# Fitting a nanobody to a Ruegeria oxidoreductase

A surface that mixes greasy, polar and charged side chains poses a problem for a binder: it must cover hydrocarbon without leaving polar groups cut off from water and short of partners. Here that surface belongs to a Gfo/Idh/MocA family oxidoreductase from an unclassified Ruegeria, possibly just one domain of it.

Target sequence: MAKFRIVGISFDHMHMGDLLRMVHDHPEAEIAGVFDPDRDKMQTTATTFGIPEDRIFTDFDACMAAGPYDMALLCVASGFVAQMG

Starting nanobody (VHH): QVQLQESGGGLVQPGGSLRLSCTASESISNVIIVGWYRQISGKERELVARILRVLNSIDYSDSVKGRFTITRDNTKNTVYLQMNSLKRGDTAVYYCNAFVIRGSKEYDIWGQGTQVTVSS

Predicted structure:
Amino acid sequence: MAKFRIVGISFDHMHMGDLLRMVHDHPEAEIAGVFDPDRDKMQTTATTFGIPEDRIFTDFDACMAAGPYDMALLCVASGFVAQMG
Amino acid sequence: QVQLQESGGGLVQPGGSLRLSCTASESISNVIIVGWYRQISGKERELVARILRVLNSIDYSDSVKGRFTITRDNTKNTVYLQMNSLKRGDTAVYYCNAFVIRGSKEYDIWGQGTQVTVSS
Repeated sequence: MAKFRIVGISFDHMHMGDLLRMVHDHPEAEIAGVFDPDRDKMQTTATTFGIPEDRIFTDFDACMAAGPYDMALLCVASGFVAQMG
Repeated sequence: QVQLQESGGGLVQPGGSLRLSCTASESISNVIIVGWYRQISGKERELVARILRVLNSIDYSDSVKGRFTITRDNTKNTVYLQMNSLKRGDTAVYYCNAFVIRGSKEYDIWGQGTQVTVSS
């Protein structure tokens, strides 16, 4: 059965790492992509969860084109947004 | 820096319609989240409708579903809120909001607001 594909958008807050750990640890979900315009903000997460280089994006349109995704997690400056596809 | 300007508010009778516009000072094609919030007097700001680019999805609060429609026109850098079947409970200041990523920085941008008053 195909895994639930989740993309993490914006690493401006520490909560993104915690949320992606929950995804990584879930047997029926996967981290299908991560995006931030600042590559360095994603480095620890990418290393920790073994995210492939071709799933680490600094260009938003490229990240969206690499879908499809079932869910997006957004950690924006004003808070957190979770959105189902 | 992106700025948002709302227009289209006003006084309308119950059952009437209004169309709000939110025009961005720069292209909105790169805006990750854009939408409308409202503040009813004496209450906290609440979501009305928003467009999320990630999954091409639109969120509506339950109180406006079926009556309000959000749309986007990238060629005019404008987001619209079509408000139909207006009720006295829809009276509020309506704010446009955009989440934008430019360079390595994130911006949560709000307009100044436009008053909608539903009264007979």

Numbering is sequential along each chain, with no antibody scheme applied. All structures and outcomes here are computed from modelled interfaces rather than measured. Every substitution is made in the binder, on the working design, meaning the best so far. At first that is the starting nanobody, which has no reliable modelled pose.

## L52F/L55I/F99Y

If we introduce L52F/L55I/F99Y, does predicted binding go down? Yes, it drops. CDR2 gains an aromatic ring and a β-branched side chain, and CDR3 a hydroxyl. Neither version docks convincingly, so contacts cannot explain the drop.

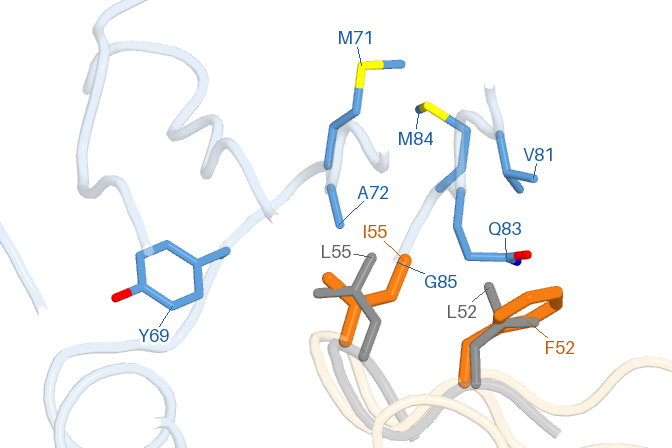
L55I and L52F with target Tyr69, Met71 and Gln83; in close-ups, old side chains are gray, new ones orange and target residues blue. Here and below, any dashes link polar atoms that lie close in one sampled model; some don't hold up in repeat predictions, and the text doesn't count them.

## R53F/S104F/E106I

What is the verdict on R53F/S104F/E106I: tighter, looser or the same? Looser, by prediction. Three polar side chains in CDR2 and CDR3 turn hydrophobic, yet the binder still finds no definite place on the target.

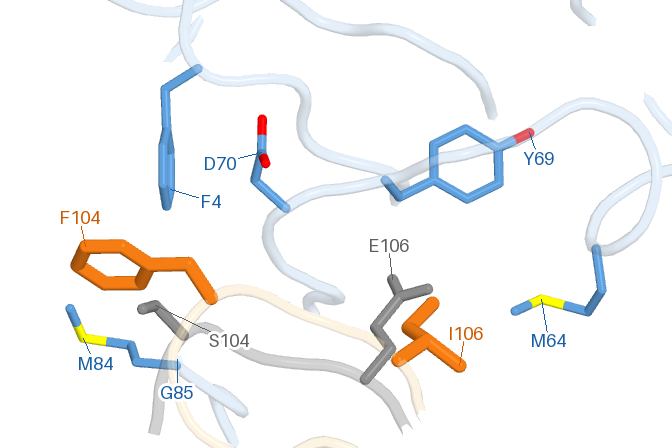
E106I and S104F with target Met64, Tyr69 and Met84, the old binder laid onto the new pose.

## V54I/S104M/D108N

Does V54I/S104M/D108N cost us anything? Yes, some predicted binding is lost. CDR2 grows by one carbon, while CDR3 gains a methionine and sheds a negative charge. The pose stays too uncertain to say why.

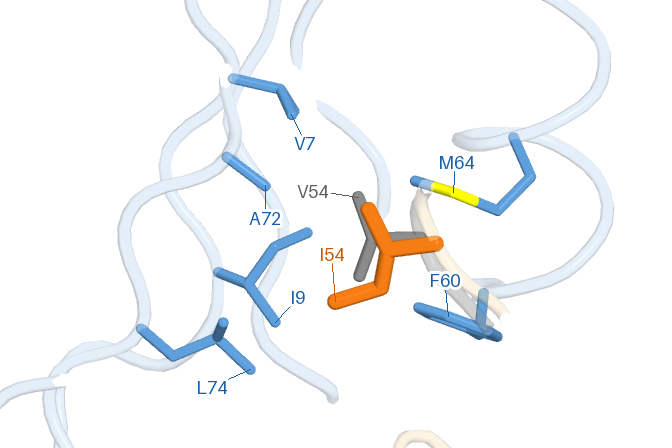
V54I with target Val7, Ile9, Phe60 and Met64.

## I32T

How is predicted binding affected by I32T? Negatively. Threonine keeps the branching at this CDR1 position but is smaller and more polar. Less hydrophobic surface could matter, though no dependable pose supports that reading.

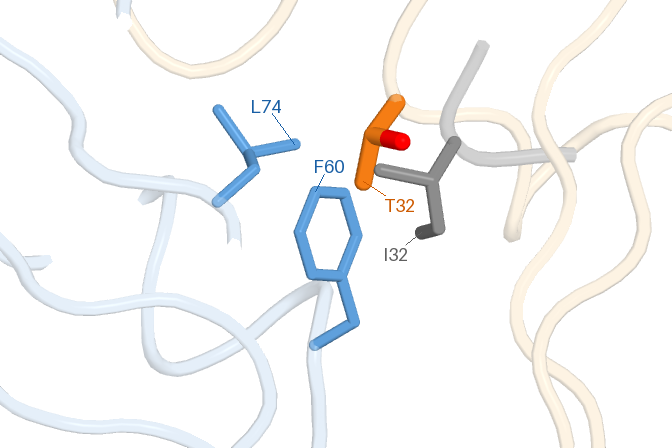
I32T with target Phe60 and Leu74.

## L55Q/S57T/G103L

Is L55Q/S57T/G103L worth making? Probably not; binding is predicted to fall. CDR2 acquires an amide and a methyl group, and CDR3 gives up a flexible glycine. The placement remains unresolved, as does the cause.

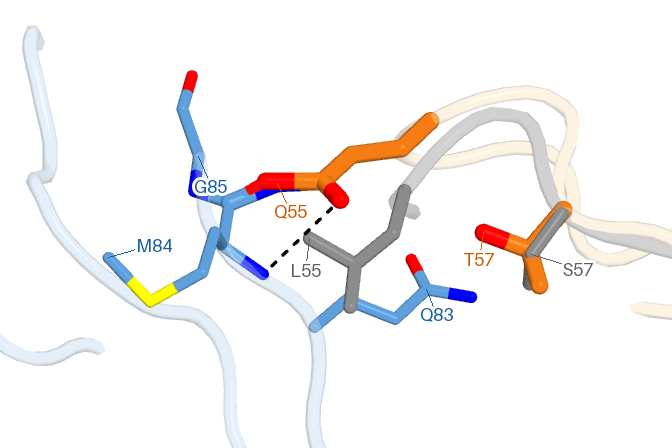
L55Q and S57T with target Gln83, Met84 and Gly85, the old binder laid onto the new pose.

## R53A/S57Y/G103K

Does R53A/S57Y/G103K make a stronger binder, a weaker one or no change? A weaker one, as modelled. A positive charge moves from CDR2 to CDR3, and a serine becomes aromatic. Without trustworthy contacts to compare, we keep the starting sequence.

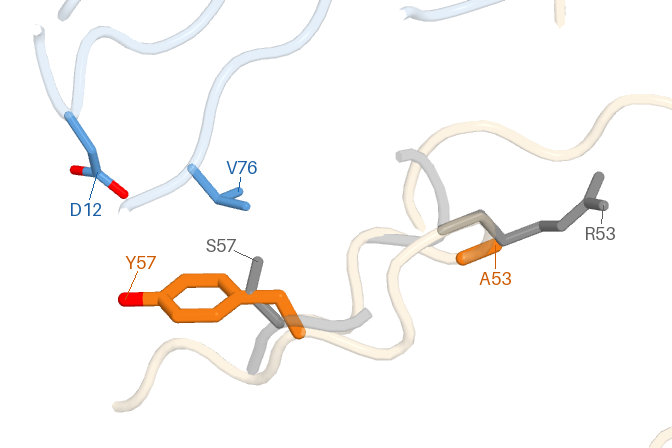
S57Y and R53A with target Asp12 and Val76, the old binder laid onto the new pose.

## E106I

If we introduce E106I alone, does predicted binding go down? No, it rises sharply. A confident pose appears, with Ile106 of CDR3 resting against the target's Ser10 and Pro37. Isoleucine can cover a proline ring, whereas glutamate is costly to strip of water and may be repelled by the target's nearby Asp36.

The same substitution gave no benefit alongside R53F/S104F, so one or both of those apparently cancel it. E106I becomes the working design.

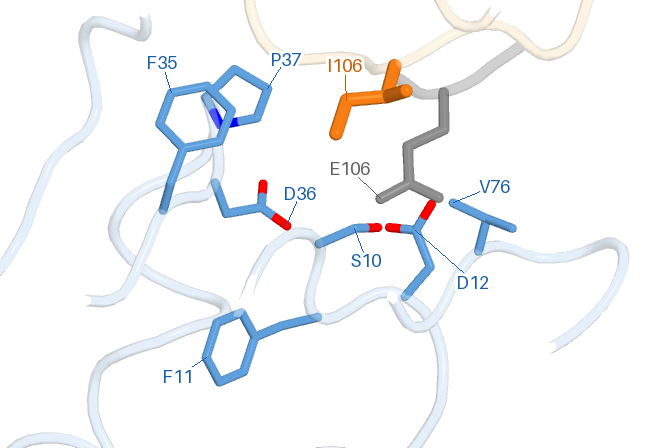
E106I with target Ser10, Phe35, Asp36 and Pro37.

## L55T/F99L/D108I

Is L55T/F99L/D108I tighter, looser or the same? Much looser, by prediction. In CDR2, Leu55 spans the target's Tyr69, Met71, Ala72, Gln83, Met84 and Gly85; threonine reaches only Met71. In CDR3, Leu99 still meets target Val76, while Ile108 trades aspartate's hydrogen bond to target Ser78 for packing on Val76 and Phe80.

The binder's Arg50 and Ser57 also lose hydrogen bonds to target Gln83, and Ser57 another to the Met84 backbone, despite some new packing nearby. Shortening Leu55 is a plausible cause, though it is not isolated.

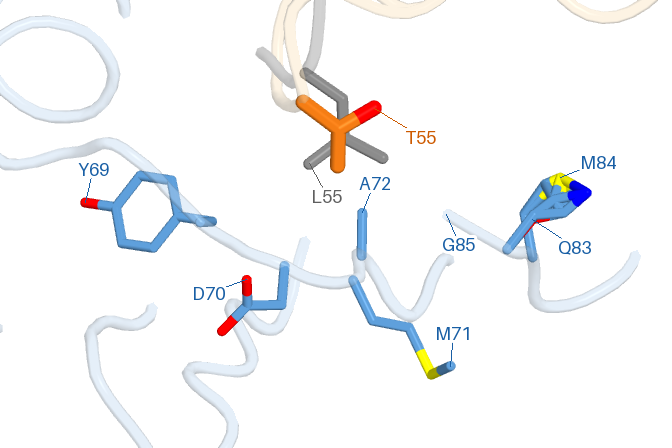
L55T with target Tyr69, Met71, Ala72, Gln83 and Met84.

## I106D

Does I106D cost us anything? Yes, a great deal of predicted binding. Isoleucine's contact with the target's Ser10 and Pro37 goes, and the defined pose goes with it. Both acids have now fared badly here, suggesting that this patch favors hydrocarbon over carboxylate.

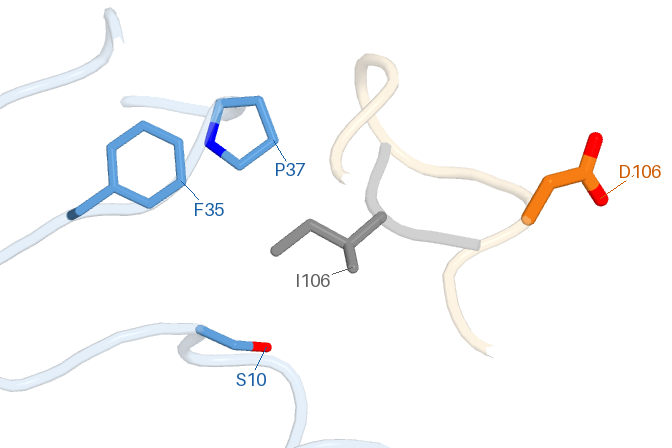
I106D with target Ser10, Phe35 and Pro37, the variant laid onto the earlier pose.

## L52T/D59H/F99R

How does L52T/D59H/F99R affect predicted binding? Very negatively, and the binder no longer docks reliably. Beforehand, Leu52 lies against the target's Leu74 and Gln83, Phe99 covers target Val76, and Asp59 only grazes target Gln83. Making two hydrophobic contacts polar or charged probably does the damage, but their shares are unknown.

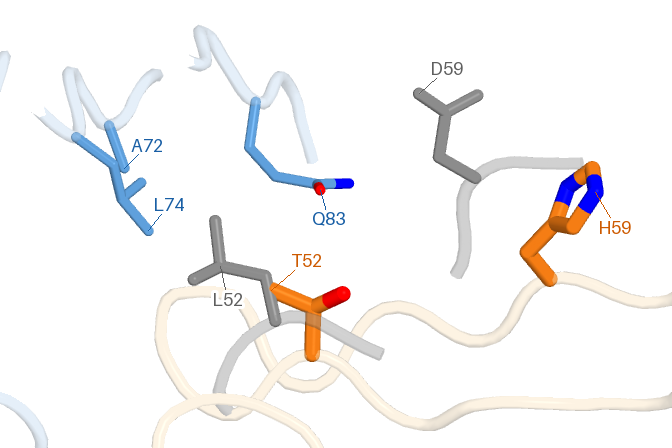
L52T and D59H with target Ala72, Leu74 and Gln83.

## L52Y/R53Y/S104Y

Is L52Y/R53Y/S104Y worth a try? Probably not; a steep fall in binding is predicted, with no credible pose. Tyrosines replace Leu52, which meets the target's Leu74 and Gln83, Arg53, which leans on target Met64, and Ser104, which brushes target Pro37 and Asp38. The rigid rings may crowd the interface.

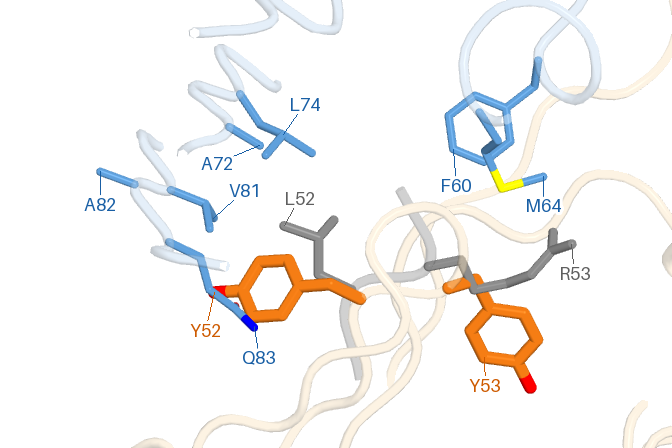
L52Y and R53Y with target Met64, Leu74 and Gln83, the variant laid onto the earlier pose.

## I32G/R53E/I106L

Where does I32G/R53E/I106L belong: stronger, weaker or unchanged? Far weaker, as modelled, and the pose is lost. Glycine removes the side chain covering the target's Ile9 and Phe60, and glutamate reverses the charge beside target Met64. Both look more disruptive than reshaping the hydrocarbon against target Ser10 and Pro37, though this design cannot separate them.

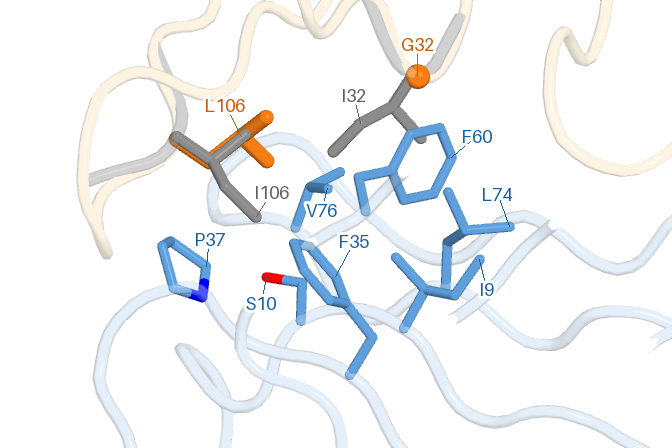
I106L and I32G with target Ile9, Ser10, Pro37 and Phe60, the variant laid onto the earlier pose.

## V31N/I33Y/G103R

If we introduce V31N/I33Y/G103R, does predicted binding go down? No, it goes up. In CDR1, Asn31 skims the target's Phe60 as valine did, and Tyr33 takes over the packing on target Leu74. Arg103 has no lasting partner, where glycine grazed target Pro37.

Elsewhere, the binder's Arg53 forms a salt bridge with target Asp61 and Phe99 reaches target Ser10, while Asp108 loses its hydrogen bond to target Ser78. The gain may therefore be indirect. All three substitutions enter the working design.

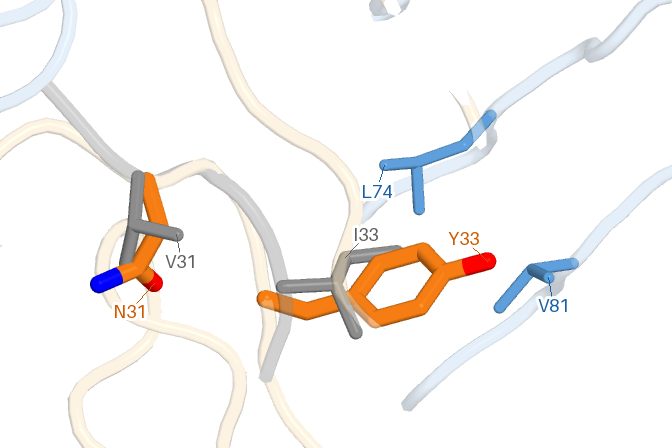
I33Y and V31N with target Leu74 and Val81.

## Y33E/S57M/F99N

What is the verdict on Y33E/S57M/F99N? Looser, in the prediction. Glu33 leaves the target's Leu74, and Asn99 only skims target Val76 and Ala77, where phenylalanine covered Ser10, Leu74 and Val76. Met57, lacking serine's hydroxyl, makes none of its hydrogen bonds to target Gln83 and the Met84 backbone.

The binder's Arg50 also lets go of target Gln83. A new hydrogen bond from binder Tyr37 to target Ser78 apparently cannot repay these losses.

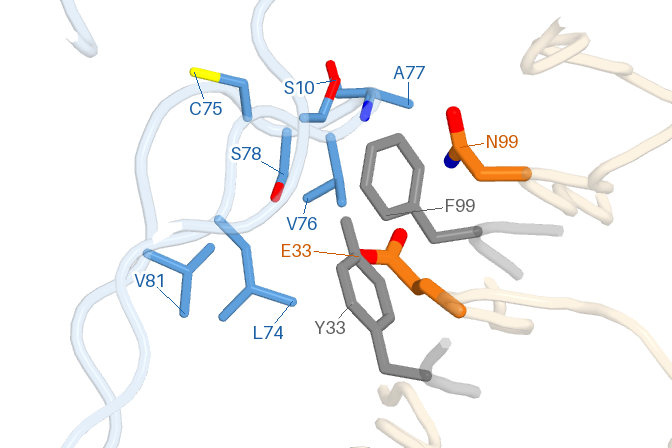
F99N and Y33E with target Ser10, Leu74, Val76 and Ser78.

## N31V/L52I/I101F

Does N31V/L52I/I101F cost us anything? Yes, predicted binding falls heavily and the pose becomes unreliable. Valine was tolerated earlier at position 31, so suspicion falls on the others. Isoleucine shifts the branch point of Leu52 against the target's Leu74 and Gln83, and phenylalanine enlarges Ile101 among target Phe35, Pro37 and Phe60. Shape seems to matter as well as hydrophobicity.

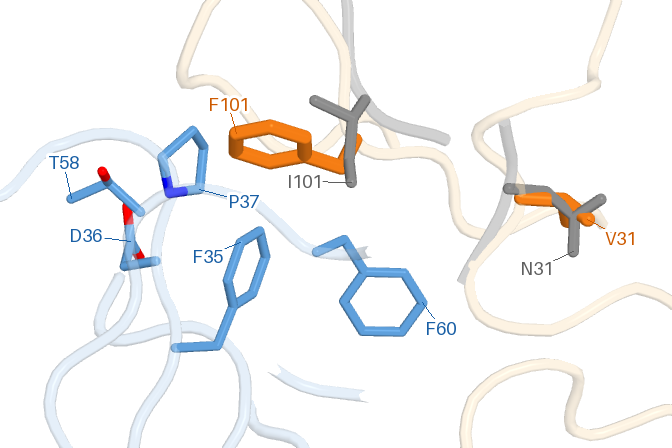
I101F and N31V with target Phe35, Pro37 and Phe60, the variant laid onto the earlier pose.

## N31I/D59I/S104G

How is predicted binding affected by N31I/D59I/S104G? Negatively. Direct contacts hardly change: position 31 still brushes the target's Phe60, 59 rests on its Gln83, and 104 grazes its Pro37. However, binder Arg53 loses the salt bridge to target Asp61, and Ser57 its backbone hydrogen bond to target Gln83. Those losses may outweigh Asp108 regaining target Ser78.

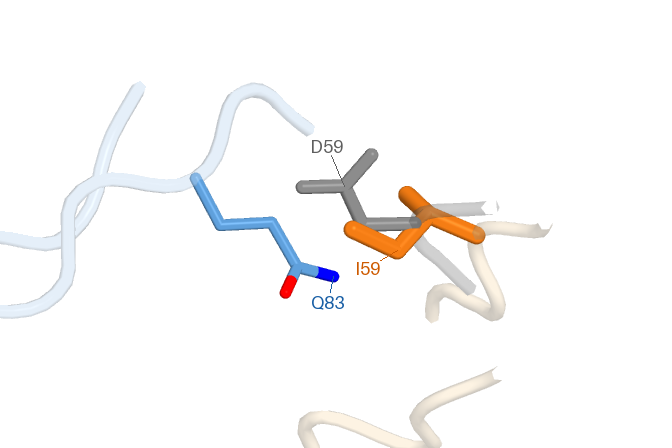
D59I with target Gln83.

## Y33A

Is Y33A worth making? Not for binding; essentially no change is expected. Alanine gives up the contact with target Leu74, as does binder Leu52, and Phe99 leaves target Ser10. In possible compensation, binder Arg53, Ser104 and Asp108 engage target Phe60, Pro37 and Ser78, respectively. The ring appears dispensable, though the working design keeps it.

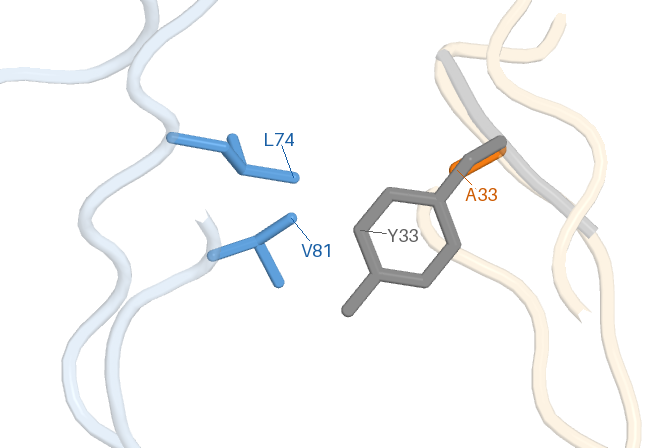
Y33A with target Leu74 and Val81.

## V100Y/S104R/I106L

Does V100Y/S104R/I106L give a stronger binder, a weaker one or no change? A stronger one, by prediction. Arg104 hydrogen-bonds to the backbone of the target's Pro37, which serine only brushed, plausibly helped by its longer reach. Leu106 preserves the packing on target Ser10 and Pro37, and Asp108 recovers target Ser78. Tyr100, like valine, holds no steady contact.

No substitution can take sole credit, and all three are kept. Leucine's fit here suggests that I32G or R53E drove the earlier loss.

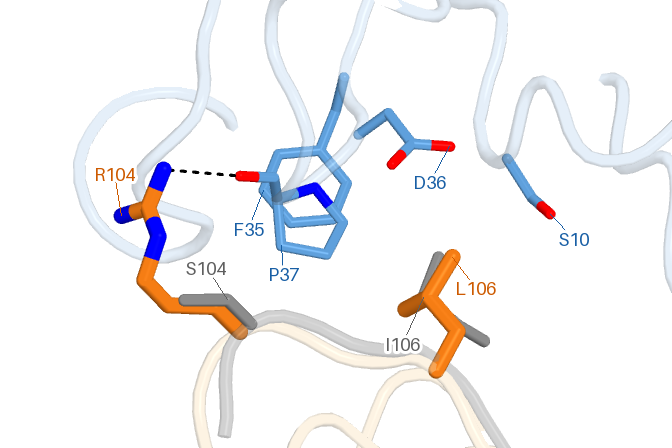
I106L and S104R with target Ser10, Phe35, Asp36 and Pro37.

## What this target wants from a binder

The best design overall carries V31N/I33Y/V100Y/G103R/S104R/E106L. Its modelled interface is confident, and its predicted binding far exceeds that of the start.

Final nanobody: QVQLQESGGGLVQPGGSLRLSCTASESISNNIYVGWYRQISGKERELVARILRVLNSIDYSDSVKGRFTITRDNTKNTVYLQMNSLKRGDTAVYYCNAFYIRRRKLYDIWGQGTQVTVSS

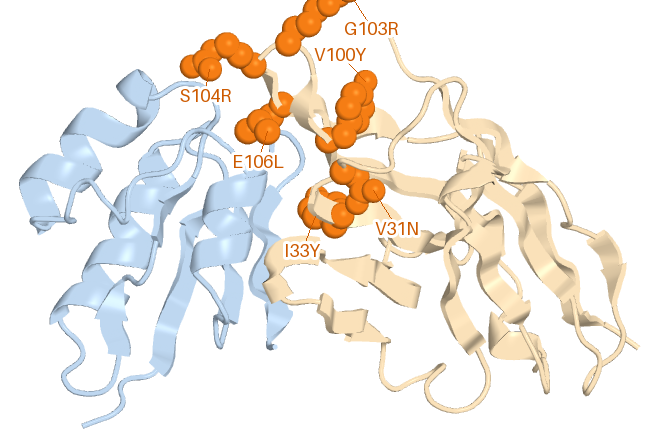
The final complex, with the target pale blue, the binder pale orange and side chains that differ from the start as orange spheres.

Most clearly, the predictions favor isoleucine or leucine at binder position 106, against the target's Ser10 and Pro37. They also favor keeping a fitted hydrophobic face, although this evidence comes mostly from combined substitutions. The binder's Ile32, Val54 and Ile101 gather around target Phe60, Leu52 and Phe99 cover target Leu74, and Leu55 spreads across target Tyr69, Met71 and Met84.

Among polar groups, the predictions favor the binder's small Ser57 hydrogen-bonding to target Gln83 and the Met84 backbone, Arg50 bonding to Gln83, and Arg104 reaching the target's Pro37 backbone. Arg53 against target Met64 also seems worth keeping. The ring at binder position 33 and the hydrogen bond from Asp108 appear less important.

The predictions argue against an acid at binder position 106 and, more tentatively, against shrinking the hydrophobic anchors, making them polar, or reshaping the side chains at 52 and 101.